# Designing a minibinder against an Exidia glandulosa DRBM protein

The binder covers an exposed strand edge of its target, a DRBM domain-containing protein from Exidia glandulosa HHB12029, along with the adjoining sheet face and part of a helix. Every structure and outcome here comes from comparing predicted complexes, with nothing measured.

Target sequence: MATLTTSGTDNVGCVQRLNNYYQDKRIDVTKIKYVVTSNANDSAHTATLTLENYNPVKTYTGNGASKRAAREEAAKKALTALGVSTTST

Starting binder, 92 residues: GSPPLPFVFKIKPIEEKKLMIVSEIFGIKPKEEKEIFLKAYREFVKNGISVTVDVERGGKELSVKFDAKKKEIEFLTNDEKAMKRAVEKYNQ

Predicted complex (target, then binder):
């Protein structure tokens, strides 16, 4: 009952905000690609985000203790480079 | 965690050229992504290091597990059509 307030995009993660940015600009969202490399015990992850709609392509990296954390850092860097205001999640 | 990926294909290590042909069917085509994938494969083959590479584009997901203990490469995906093409190409 008490969740009647809808927050804007400022409270969502950067992966979702990058996707929303592409949708708002009518850019094909399948041009957003994440590659995550994980070590054997799944404790260290490196995400490489590639924005394939650019020539040359734009690439951003993120690291984290989870695959999501690594992707979130890479997406935050991309949003910053695109001039989109970001908020931490 | 992500939901389990429904389609699974396991192979033994193969030459890099054939591995890259199979990986391109799953959409690993840009030079930067190919380099990441090849680096992981080379660590696996040459140094006996297990590595997982996950690729996500829109709603399509691929997980490639290089298992040094089993000496296996495992492809997991939610993209049935890509999996069928990859299996078919591998068996040619």
């Amino acid at each position: 009952m008490a969740t009647l307030t809808t927050s804007g995009t400022d409270n969502v993660g950067c992966v979702q905000r990058l996707n929303n940015y592409y949708q708002d600009k009518r850019i094909d969202v399948t041009k957003i690609k994440y590659v995550v490399t994980s070590n054997a015990n799944d404790s260290a992850h490196t995400a490489t985000l590639t924005l394939e709609n650019y020539n040359p392509v734009k690439t951003y990296t993120g690291n984290g203790a989870s695959k999501r954390a690594a992707r979130e850092e890479a997406a935050k860097k991309a949003l910053t480079a695109l001039g989109v205001s970001t908020t931490s999640t | 965690g992500s939901p389990p990926l429904p389609f699974v294909f396991k192979i033994k290590p193969i030459e890099e050229k054939k591995l890259m042909i199979v990986s391109e069917i799953f959409g690993i085509k840009p030079k930067e992504e190919k380099e990441i994938f090849l680096k992981a494969y080379r660590e696996f083959v040459k140094n006996g290091i297990s590595v997982t590479v996950d690729v996500e584009r829109g709603g399509k997901e691929l997980s490639v597990k290089f298992d040094a203990k089993k000496k296996e490469i495992e492809f997991l995906t939610n993209d049935e059509k890509a999996m069928k093409r990859a299996v078919e190409k591998y068996n040619q």

Binder residues T52, D54 and E56, in its second strand, pair backbone to backbone with target S38, V36 and Y34. The binder's second helix lies over the sheet face. Each step swaps binder residues in the running best, initially the starting design.

## 1. V53→A

For this binder, V53→A is predicted to hinder binding severely. The valine, in the pairing strand, only grazes target V35, V36 and T37, and alanine loses the touch on V35. So small a change hardly explains the drop, although valine may help hold the strand in shape.

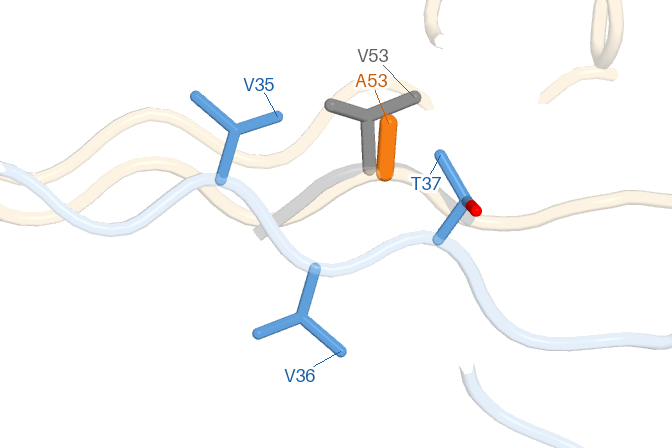
V53→A beside target V35, V36 and T37, with the old side chain gray, the new one orange and target residues blue. Dashes in these pictures mark polar contacts in a single prediction; the text counts only contacts that most of the models share.

## 2. E32→A + V55→H

The sequence containing E32→A + V55→H is expected to bind about as tightly as before. In the helix, alanine gives up faint contacts with target V57 and T59. In the strand, histidine still rests on target V35 but no longer on K33. Neither swap is kept.

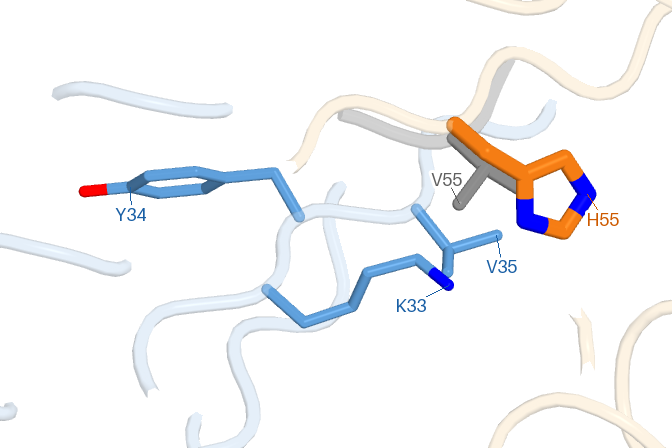
V55→H with target K33, Y34 and V35.

## 3. V53→F

The prediction marks V53→F as a much worse binder. Phenylalanine presses against target V35 but loses valine's light touches on V36 and T37. Since shrinking and enlarging both do poorly, this position may need a medium, branched side chain.

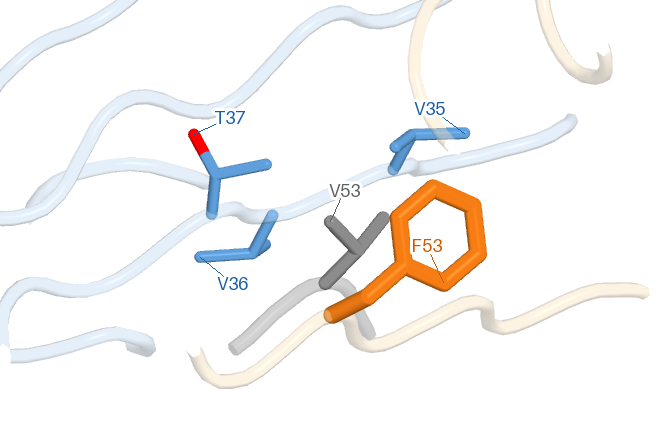
V53→F with target V35, V36 and T37.

## 4. E56→L

E56→L helps binding in the model. This strand position keeps its backbone hydrogen bond to target Y34, but trades a salt bridge with target R71 for packing against Y34. Binder S50 also settles against target A40. Covering the tyrosine with a nonpolar group seems worth more than an exposed charge pair. This becomes the running best.

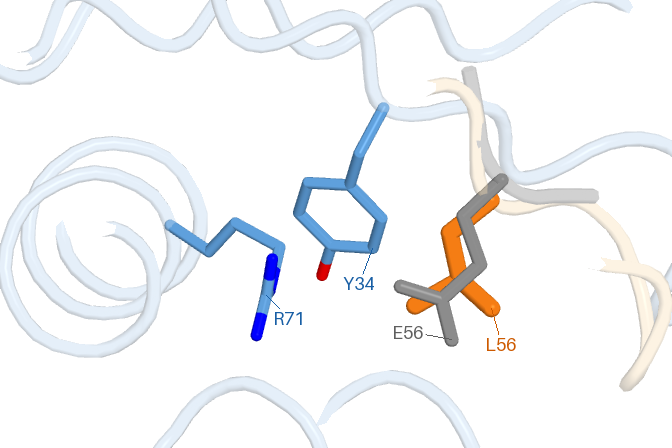
E56→L with target Y34 and R71.

## 5. S50→D

With S50→D, the binder is predicted to hold the target more loosely. Aspartate in this loop still lies against target A40, but serine's backbone hydrogen bond to it disappears, perhaps because the loop shifts.

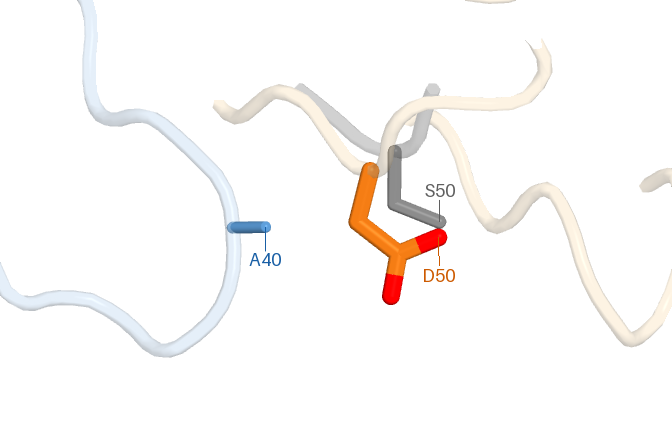
S50→D with target A40.

## 6. E33→Q

E33→Q is computed to give a worse binder. Glutamine in the helix preserves the packing on target K33 and V35, but the salt bridge to K33 becomes a hydrogen bond. That charge pair apparently outweighs any repulsion between the glutamate and nearby target E52.

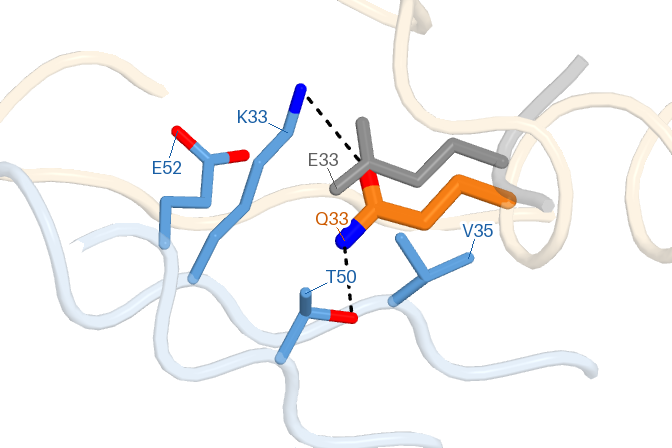
E33→Q with target K33, V35, T50 and E52.

## 7. I36→E + T52→F

Together, I36→E + T52→F hinder predicted binding. Isoleucine in the helix sits against target T48, which glutamate hardly reaches. Phenylalanine simply retains the backbone bond to target S38. Binder L56 moves from target Y34 to R71, and binder S50 stops packing against target A40. Lost nonpolar contact is a plausible cause, but neither swap is isolated.

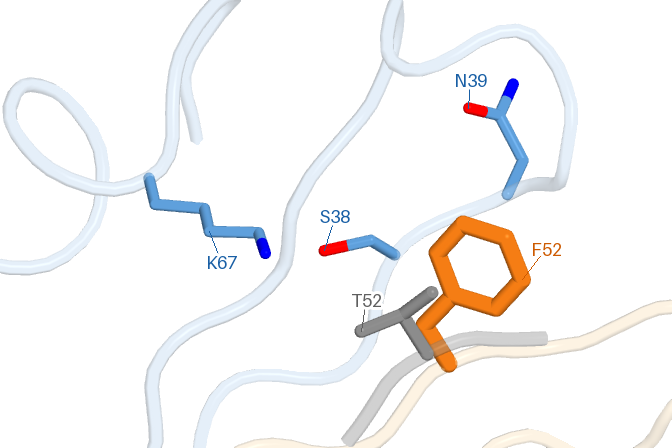
T52→F with target S38, N39 and K67.

## 8. K29→M + E33→F

The sequence carrying K29→M + E33→F has roughly unchanged predicted affinity. Methionine brushes target K33 and E52 from a loop where lysine had no stable contact. Phenylalanine loses glutamate's hold on the target, while binder G27 and I36 lose theirs on target K33 and T48. Binder E32, however, takes over the salt bridge to K33, which may compensate. The running best stays.

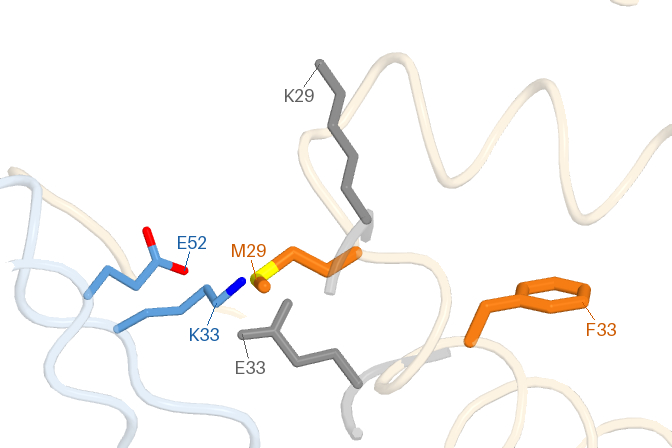
K29→M + E33→F with target K33 and E52, the old binder laid onto the new pose.

## 9. D54→R + V55→L

D54→R + V55→L is modelled as a far worse binder. Aspartate had formed a salt bridge with target K67, and valine had packed against target K33 and V35. The variant cannot be placed reliably, so its contacts are unknown. Arginine could repel K67, though leucine may also contribute.

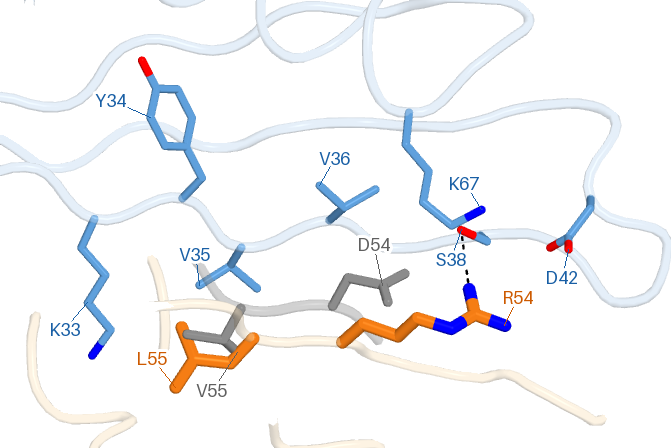
D54→R + V55→L with target K33 through V36, S38, D42 and K67.

## 10. E33→Q + S50→F

For this binder, E33→Q + S50→F is expected to hinder binding greatly. Glutamine hydrogen-bonds to target K33 and T50 but loses the salt bridge. Phenylalanine contacts target A40 without serine's backbone bond. Binder R57 also loses its bonds to target T30 and E52. The drop exceeds that of E33→Q alone, suggesting phenylalanine adds a cost.

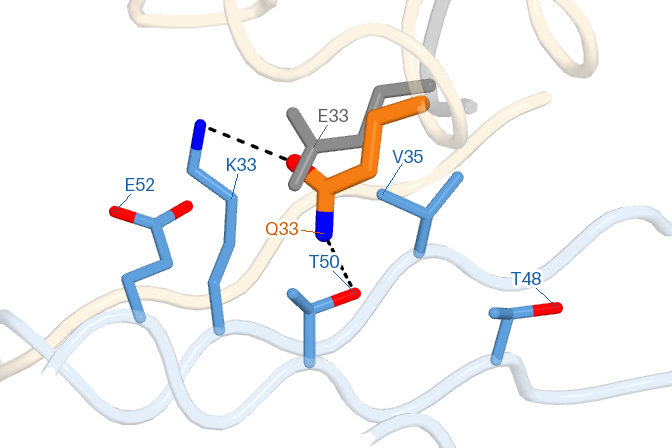
E33→Q with target K33, V35, T48, T50 and E52.

## 11. S50→R

The sequence containing S50→R is predicted to bind much more loosely. Arginine hydrogen-bonds to the backbone of target A40, but serine's packing and backbone pairing there are gone. Acidic, aromatic and basic replacements all lose that pairing, which points to size or loop shape more than charge.

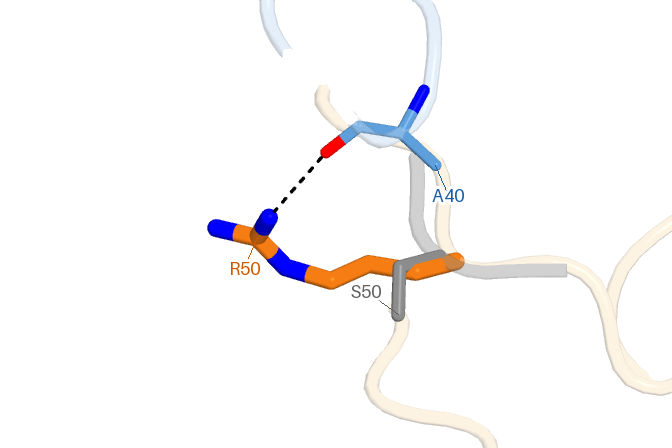
S50→R with target A40.

## 12. L56→M

L56→M is probably a neutral change, by the prediction. Methionine keeps the backbone bond to target Y34 but leans on target R71 instead of the tyrosine. Either neighbor seems a useful surface for a nonpolar side chain. Leucine stays.

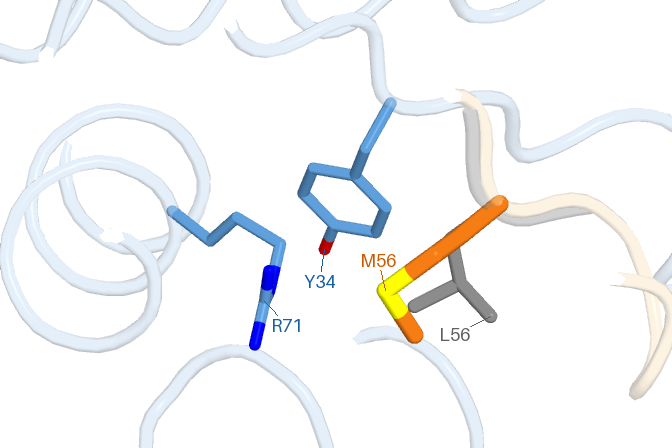
L56→M with target Y34 and R71.

## 13. P30→V

P30→V is computed to help binding. Proline in this loop only skims target K33 and E52, whereas valine packs against target T50 and E52. Its branched side chain, or a freer backbone, may let the loop sit closer to the sheet. The swap joins E56→L in the running best.

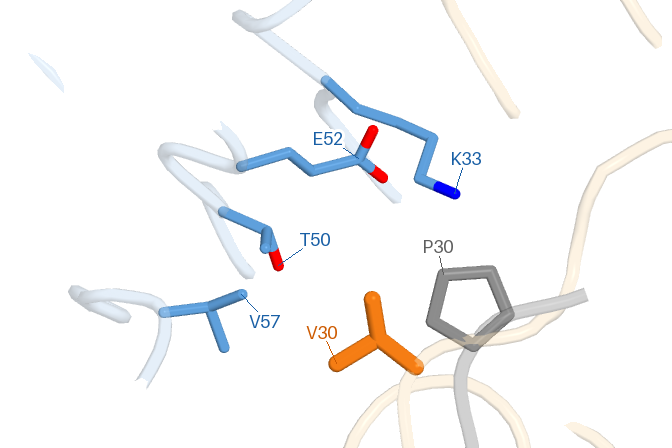
P30→V with target K33, T50, E52 and V57.

## 14. V53→I + R57→W

With V53→I + R57→W, modelled binding is about as tight as before. Isoleucine keeps valine's light contacts, consistent with a preference for branching. Tryptophan, further along the strand, rests on target K33 but drops arginine's bonds to target T30 and E52. Relief of repulsion from K33 and new packing of binder I36 on target V35 may offset that. Neither swap is kept.

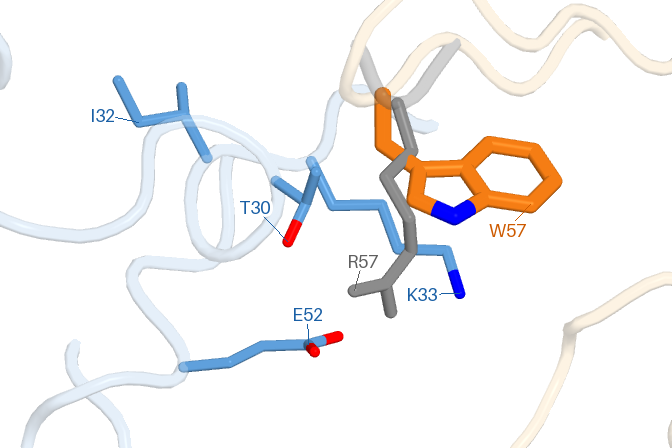
R57→W with target T30, I32, K33 and E52.

## 15. E33→Y

The prediction makes E33→Y a much worse binder. Tyrosine packs broadly across target K33, V35, T48 and T50 and forms hydrogen bonds there. Yet the salt bridge to K33 is lost, as is binder R57's to target E52. Extra contact apparently cannot replace these charge pairs.

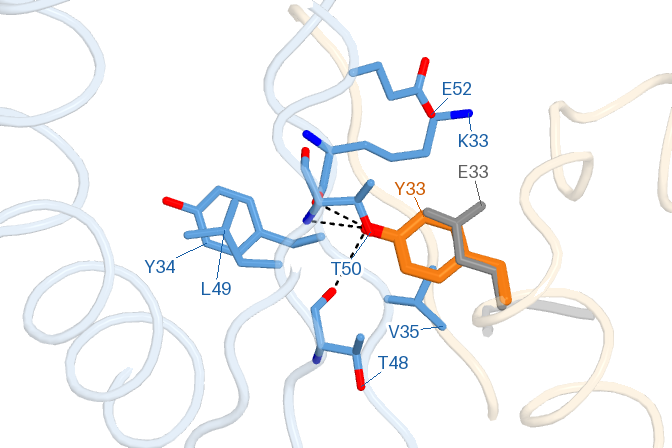
E33→Y with target K33 through V35, T48 through T50, and E52.

## 16. D54→S + L56→Y

D54→S + L56→Y helps predicted binding. Serine keeps the backbone bond to target V36 and the packing on K67, though not the salt bridge. Tyrosine keeps its backbone bond and spans target Y34, V36 and R71, where leucine packed only on Y34. That wider coverage is a plausible explanation, but the swaps are not tested separately. Both are kept.

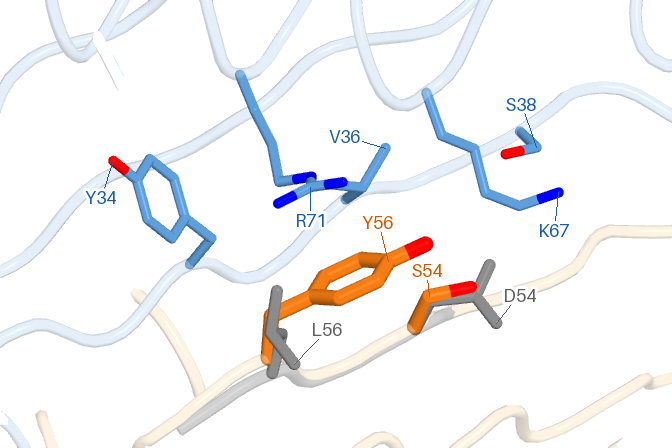
D54→S + L56→Y with target Y34, V36, S38, K67 and R71.

## The resulting design

The best design differs from the start by P30→V + D54→S + E56→Y. It is predicted to bind far better, with a confidently modelled interface.

Final sequence: GSPPLPFVFKIKPIEEKKLMIVSEIFGIKVKEEKEIFLKAYREFVKNGISVTVSVYRGGKELSVKFDAKKKEIEFLTNDEKAMKRAVEKYNQ

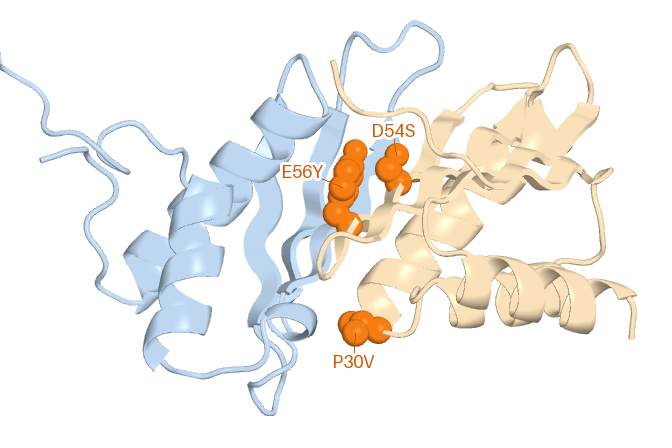
The final complex, with the target pale blue, the binder pale orange and side chains that differ from the start as orange spheres.

## What this target wants

The predictions favor a binder strand paired with target Y34, V36 and S38. Binder position 56 does best with a sizeable, uncharged side chain covering target Y34 or R71, ideally both. Binder 54 can be a small serine without a salt bridge to target K67, while arginine there is suspect. Binder 53 suits valine, and apparently isoleucine, over alanine or phenylalanine.

Over the sheet, the predictions favor an acid facing target K33, normally binder E33, and valine at binder 30 against target T50. Binder I36 against target T48 is worth retaining, though it is never changed alone. Avoid glutamine or tyrosine at binder 33, and replacing binder S50 with larger residues, even though that serine shows no steady contact in the final model.